The binder covers a surface of its target, an Asgard group TIGR04076 family protein, where a helix with exposed hydrophobic side chains runs into a loop rich in aromatic residues. An 87-residue minibinder, it meets this surface through its helices 2 and 3.

Target sequence: MAKVKVTVIKKFKSKDVFGEDYKNPKGEIIPECPVFQEGQVLISKDGEKPEGFCGFGWRTIQPEAMVLAFGGNFWESWTEPGTMYVACPDGIRPVCFKLERIEE

Starting binder: DEIEELLDELEAIAKSDSQKSSIRAMRLMYRHYKKSGNPSILEILELVAEKVEAYLYGQEPDDEENYEKARRLFRKLRKAIEKVLAQ

Every structure and binding outcome here comes from computation rather than experiment. Each variant alters the running best binder, and only improvements are carried forward.

## Positions 29, 44 and 47

Binder Met29 rests on target Met66 and Phe70, Ile44 on Gln62 and Met66, and Leu47 on Pro63. What would you expect from p.Met29Glu, p.Ile44Thr and p.Leu47Glu?

Expect weaker binding. No reliable pose emerges, perhaps because three polar replacements strip too much hydrophobic cover from the target helix.

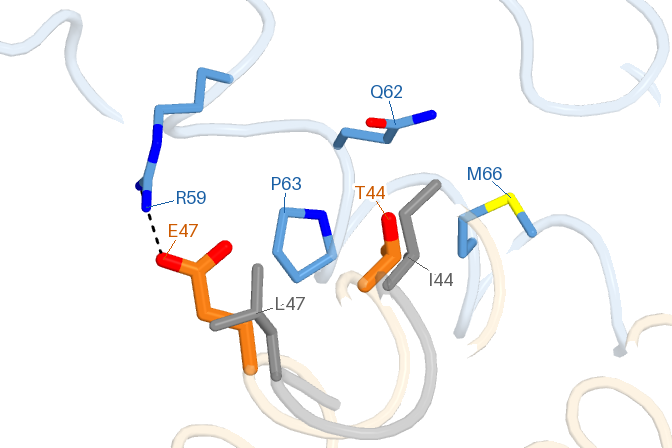
Substitutions p.Ile44Thr and p.Leu47Glu, old side chains gray and new ones orange, with target Gln62, Pro63 and Met66 in blue. These views use one predicted model apiece and draw its polar contacts as dashes; some don't hold up in repeat predictions, and the text doesn't count them.

## Positions 29, 44 and 55

Binder Met29 and Ile44 share target Met66, while Tyr55 leans on target Phe74. What is the expected outcome of p.Met29Arg, p.Ile44Val and p.Tyr55Leu?

Greatly diminished predicted binding, with no dependable pose. Charge at position 29 may suit its hydrophobic neighbours poorly, though that change is not isolated.

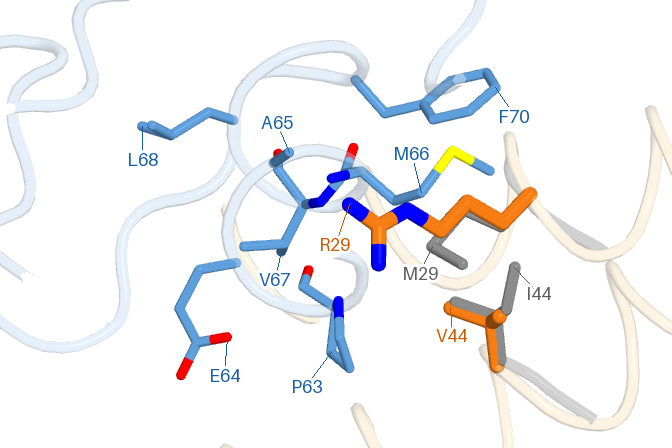
Substitutions p.Met29Arg and p.Ile44Val, laid onto the earlier pose, near target Met66, Val67 and Phe70.

## Position 59

Binder Gln59, in helix 3, has no steady target contact. How does p.Gln59Phe affect affinity?

Predicted affinity increases, making this the running best. The ring packs against target Trp75, plausibly extending the hydrophobic interface. Binder Ser18 and Ser21 also gain hydrogen bonds to the target loop.

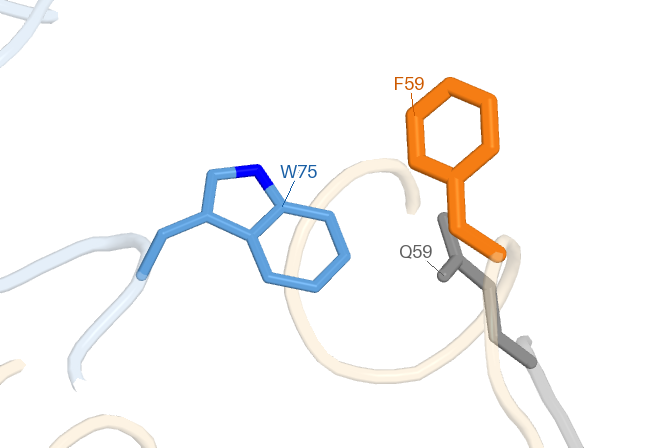
Substitution p.Gln59Phe beside target Trp75.

## Positions 16, 21 and 52

Binder Ser21 hydrogen-bonds to target Asn73, Ser16 grazes target Glu76, and Val52 brushes target Val67 and Phe74. Say we introduce p.Ser16Thr, p.Ser21Gln and p.Val52Phe: gain, loss or no real change?

A predicted loss. Thr16 bonds to Glu76 and Phe52 meets Phe74, but Gln21 gives up the Asn73 bonds, which may outweigh those additions.

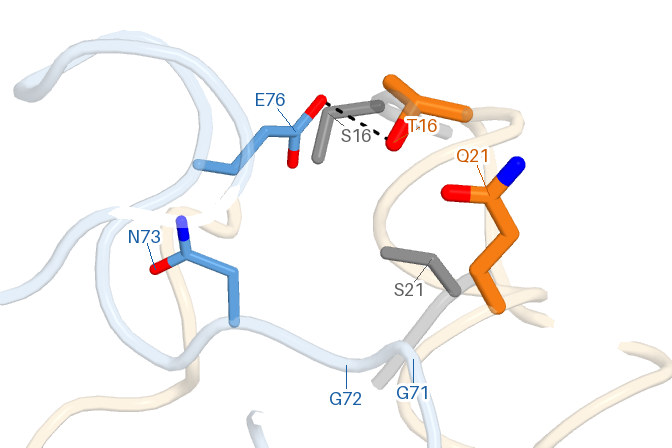
Substitutions p.Ser21Gln and p.Ser16Thr near target Asn73 and Glu76.

## Positions 55, 59 and 60

Binder Tyr55 touches target Phe74 and Met84, Phe59 touches target Trp75, and Glu60 has no steady partner. Are p.Tyr55Gln, p.Phe59Leu and p.Glu60Met together beneficial, detrimental or neutral?

Detrimental, as modelled. Gln55 bonds to target Glu64 and contacts Phe74 and Trp75, and Leu59 still reaches Trp75. Two aromatic rings may simply have covered this loop better.

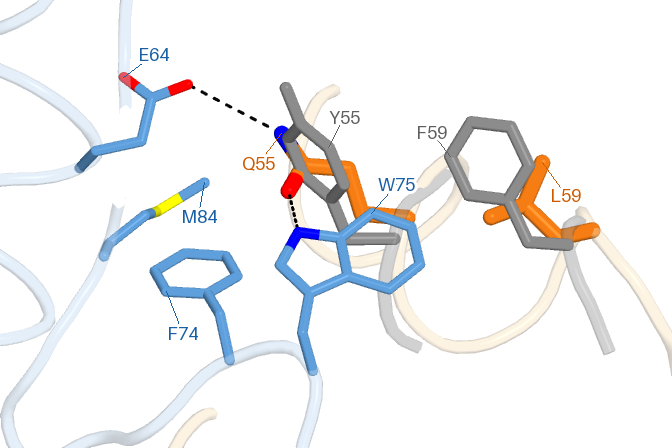
Substitutions p.Tyr55Gln and p.Phe59Leu near target Glu64, Phe74 and Trp75.

## Position 25

Binder Ala25, in helix 2, sits against target Phe70. What would you expect from p.Ala25Asp?

Expect far weaker binding. The pose becomes uncertain, probably because a carboxylate must shed water to enter this snug hydrophobic spot.

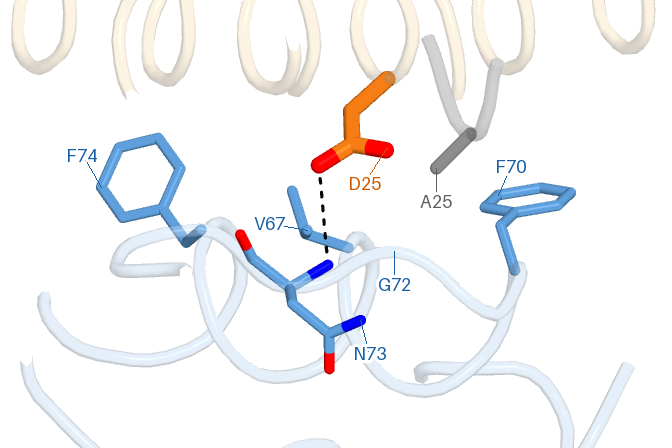
Substitution p.Ala25Asp near target Val67 and Phe70.

## Position 18

Binder Ser18, in helix 2, touches target Asn73 and hydrogen-bonds to target Glu76. What is the likely outcome of p.Ser18His?

Diminished predicted binding. Histidine lies against target Phe74, Trp75 and Glu76 but keeps only the bond to Glu76's backbone. The added packing apparently fails to repay the lost bonding.

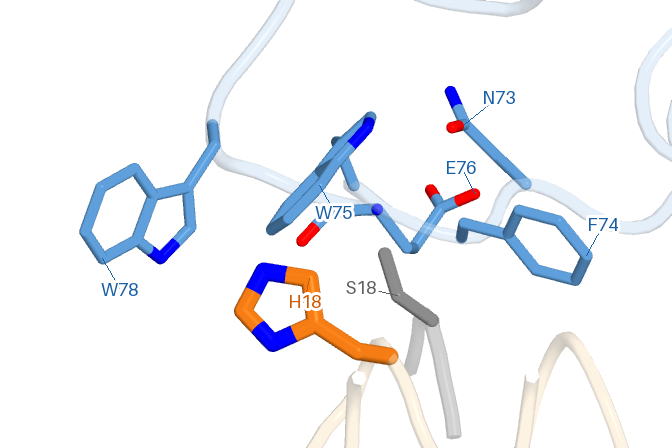
Substitution p.Ser18His near target Phe74, Trp75 and Glu76.

## Positions 17, 44 and 51

Binder Asp17 bonds through its backbone to like-charged target Glu76, Ile44 touches target Gln62 and Met66, and Lys51 salt-bridges target Glu64. How do p.Asp17Thr, p.Ile44Val and p.Lys51Leu affect affinity?

Computed affinity decreases. Thr17 meets target Trp75 and Val44 keeps its partners. Leu51 loses the salt bridge and a hydrogen bond to target Thr60, a plausible cost.

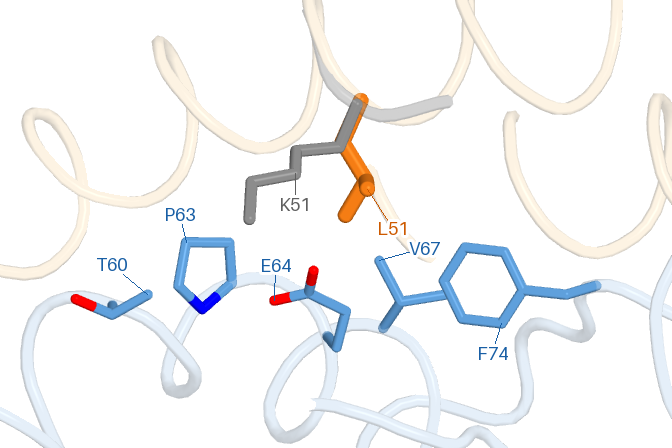
Substitution p.Lys51Leu near target Thr60, Pro63 and Glu64.

## Positions 22, 47 and 56

Binder Ser22 bonds to target Asn73's backbone, while Leu47 and Leu56 touch target Pro63 and Phe74 respectively. Say we make p.Ser22Asp, p.Leu47Phe and p.Leu56Gln: gain, loss or neither?

A large predicted loss. Asp22 and Gln56 bond to the loop's backbone and Phe47 retains Pro63, so these contacts explain little. Burying Asp22's charge is one possible cause.

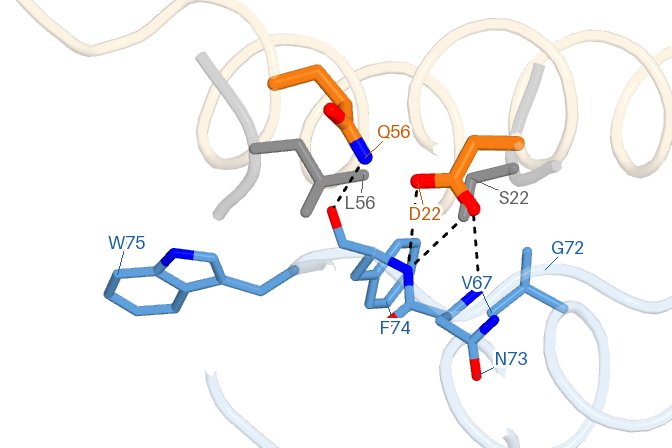
Substitutions p.Ser22Asp and p.Leu56Gln near target Asn73 and Phe74.

## Positions 18, 22 and 28

Binder Ser18 and Ser22 bond to target Glu76 and Asn73 respectively, and Leu28 covers target Phe70. Are p.Ser18Lys, p.Ser22Ala and p.Leu28Val beneficial, detrimental or neutral?

Strongly detrimental in the prediction, with no trustworthy pose. Removing both hydroxyls while shortening Leu28 may loosen helix 2's hold.

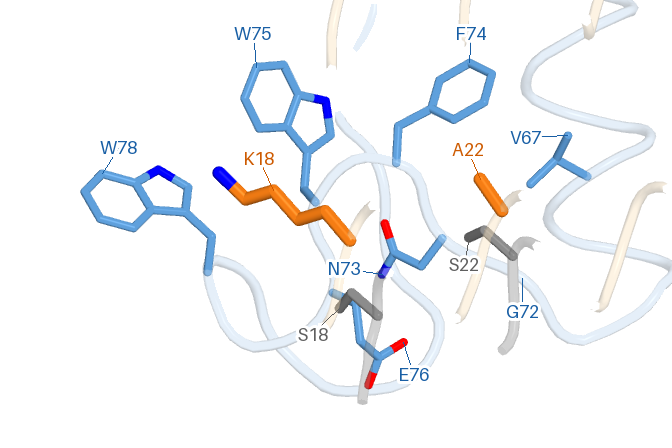
Substitutions p.Ser18Lys and p.Ser22Ala near target Asn73 and Glu76.

## Positions 32, 56 and 60

Binder His32 touches target Met1 and Phe70, Leu56 touches target Phe74, and Glu60 lacks a steady partner. What would you expect from p.His32Tyr, p.Leu56Asn and p.Glu60Gln?

Expect stronger binding, and all three join the running best. Tyr32 keeps both partners, Asn56 bonds to Phe74's backbone, and Gln60 skims target Trp78. The larger ring or the new bond could help, but their contributions cannot be separated.

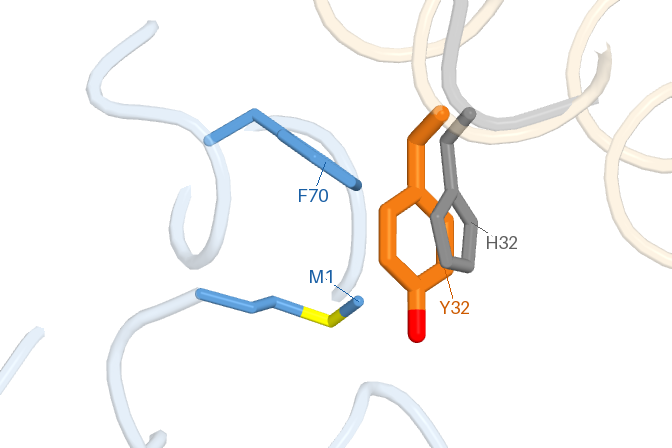
Substitution p.His32Tyr beside target Met1 and Phe70.

## Position 28

Binder Leu28 lies against target Phe70. What is the expected outcome of p.Leu28Arg?

Predicted binding is about unchanged, so leucine stays. Arginine keeps the contact and bonds to Phe70's backbone, its long aliphatic stem apparently standing in for leucine.

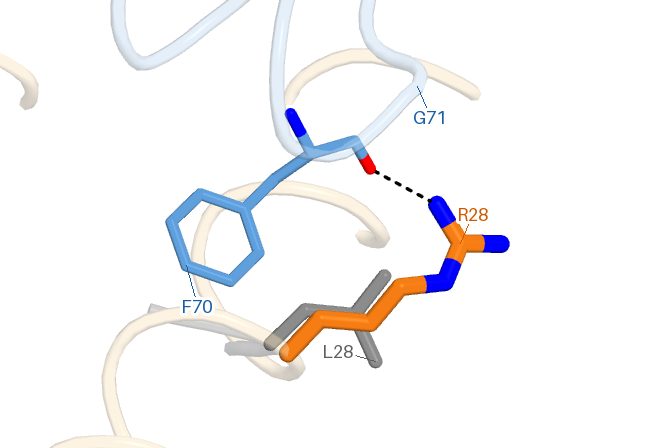
Substitution p.Leu28Arg beside target Phe70 and Gly71.

## Position 55

Binder Tyr55 now rests on target Phe74 and Trp75. How does p.Tyr55Trp affect affinity?

Modelled affinity decreases. The new tryptophan bonds to target Glu64 and touches target Phe74 and Met84, but leaves Trp75, suggesting that the bulkier ring fits less well.

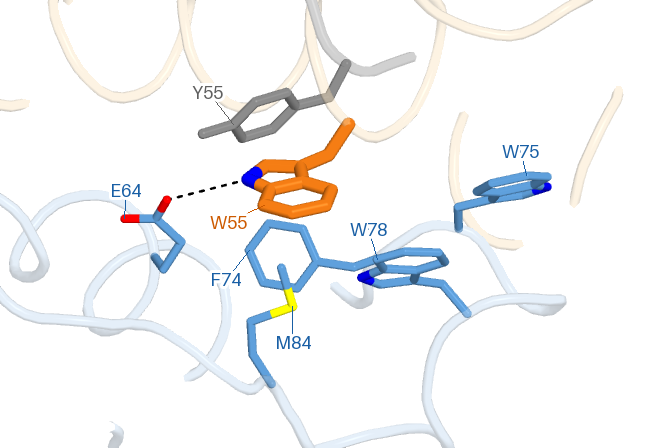
Substitution p.Tyr55Trp near target Glu64, Phe74, Trp75 and Met84.

## Positions 29, 48 and 55

Binder Met29 covers target Met66 and Phe70; Val48 touches target Pro63, Val67 and Phe74; and Tyr55 meets target Phe74 and Trp75. Say we introduce p.Met29Phe, p.Val48Ile and p.Tyr55Phe: gain, loss or neither?

A large predicted loss. Most contacts persist, but Ile48 loses Phe74, binder Ile44 loses Met66, and binder Asn56 loses its hydrogen bond. Extra bulk may wedge the surfaces apart.

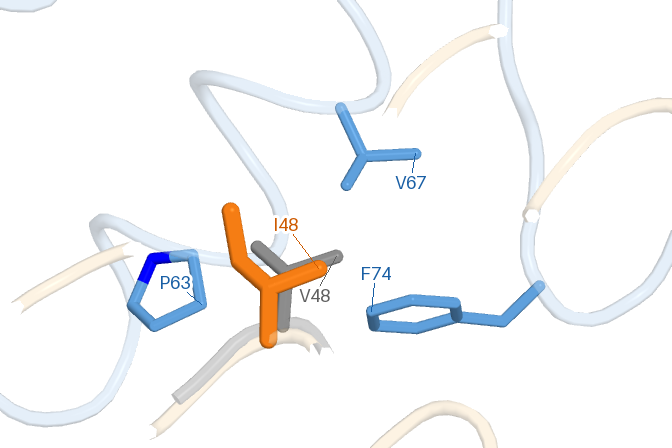
Substitution p.Val48Ile near target Pro63, Val67 and Phe74.

## Positions 18, 22 and 47

Binder Ser18 and Ser22 now only brush the target loop, and Leu47 touches target Pro63. Are p.Ser18Arg, p.Ser22Val and p.Leu47Glu beneficial, detrimental or neutral?

Beneficial, as computed, and this becomes the running best. Arg18 stretches along target Asn73 through Glu76 and Pro81, bonding to the backbones of target Phe74 and Thr79. Val22 meets target Val67 and Trp75, while Glu47 retains Pro63. Fuller coverage of the loop is the likely reason.

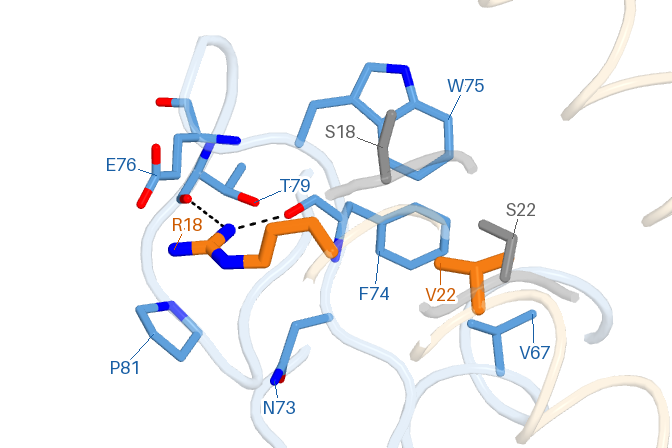
Substitutions p.Ser18Arg and p.Ser22Val near target Val67, Trp75 and Thr79.

## Positions 18, 22 and 48

Binder Arg18 spans the target loop, Val22 touches target Val67 and Trp75, and Val48 touches target Pro63 and Val67. What would you expect from p.Arg18Ser, p.Val22Asn and p.Val48Ala?

Expect weaker binding. Ser18 and Asn22 bond to the loop's backbone, but both lose Trp75, and Ala48 hardly reaches its partners. Hydrogen bonds seem a poor trade for this packing.

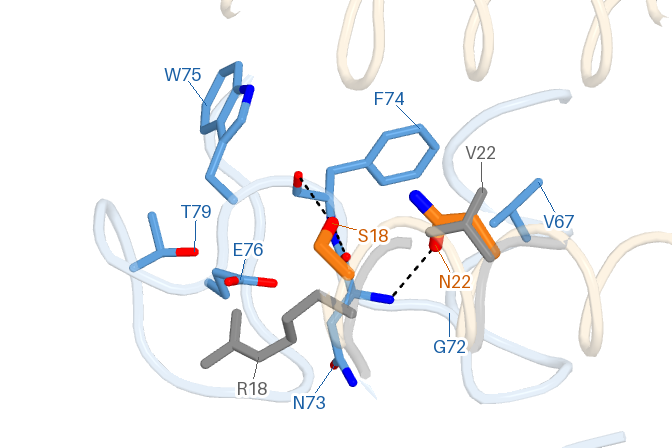
Substitutions p.Arg18Ser and p.Val22Asn near target Val67, Asn73 and Trp75.

## Position 67

Binder Tyr67, in helix 4, makes no lasting target contact. What is the expected outcome of p.Tyr67Arg?

Essentially unchanged predicted binding, so tyrosine stays. Arginine finds no partner either, presumably because it lies too far from the interface.

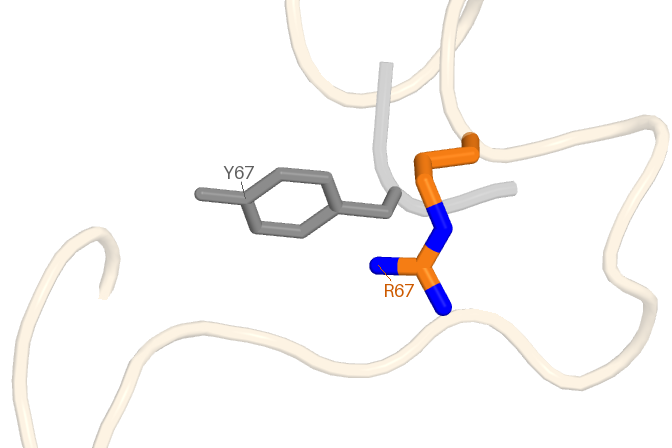
Substitution p.Tyr67Arg, with no target residue close enough to draw.

## What the predictions favor

The best design carries p.Ser18Arg, p.Ser22Val, p.His32Tyr, p.Leu47Glu, p.Leu56Asn, p.Gln59Phe and p.Glu60Gln. It is predicted to bind far better than the start, with a confidently modelled interface.

Final binder: DEIEELLDELEAIAKSDRQKSVIRAMRLMYRYYKKSGNPSILEILEEVAEKVEAYNYGFQPDDEENYEKARRLFRKLRKAIEKVLAQ

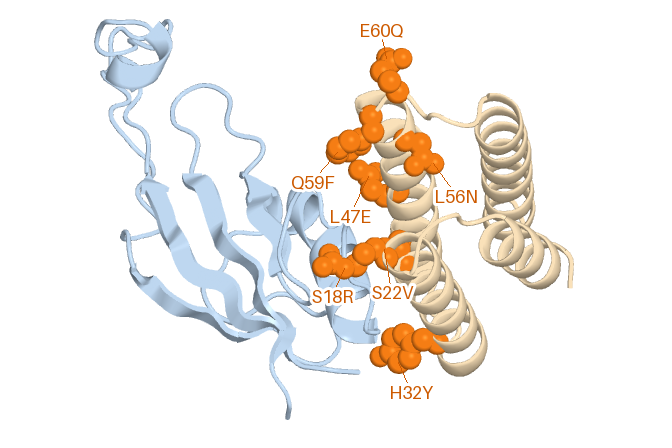
The final complex, target pale blue and binder pale orange, with changed side chains as orange spheres.

Against the target helix, from Pro63 to Phe70, the predictions favor closely fitted hydrophobic binder residues: Ala25, Met29, Ile44 and Val48. Tyr32 adds cover on target Phe70, and Lys51 pairs with target Glu64.

Along the target loop, they favor long Arg18, small hydrogen-bonding Ser21, compact Val22 and aromatic Tyr55, with target Trp75 a recurring partner. Phe59 is the only isolated improvement, although its Trp75 contact is absent from the final interface.

Charge appears tolerable at binder positions 28 and 47. The predictions argue against aspartate at 25, histidine at 18 and tryptophan at 55. Less certainly, because those substitutions came in groups, they also disfavor charge at 29, aspartate at 22 and extra bulk at 29 and 48.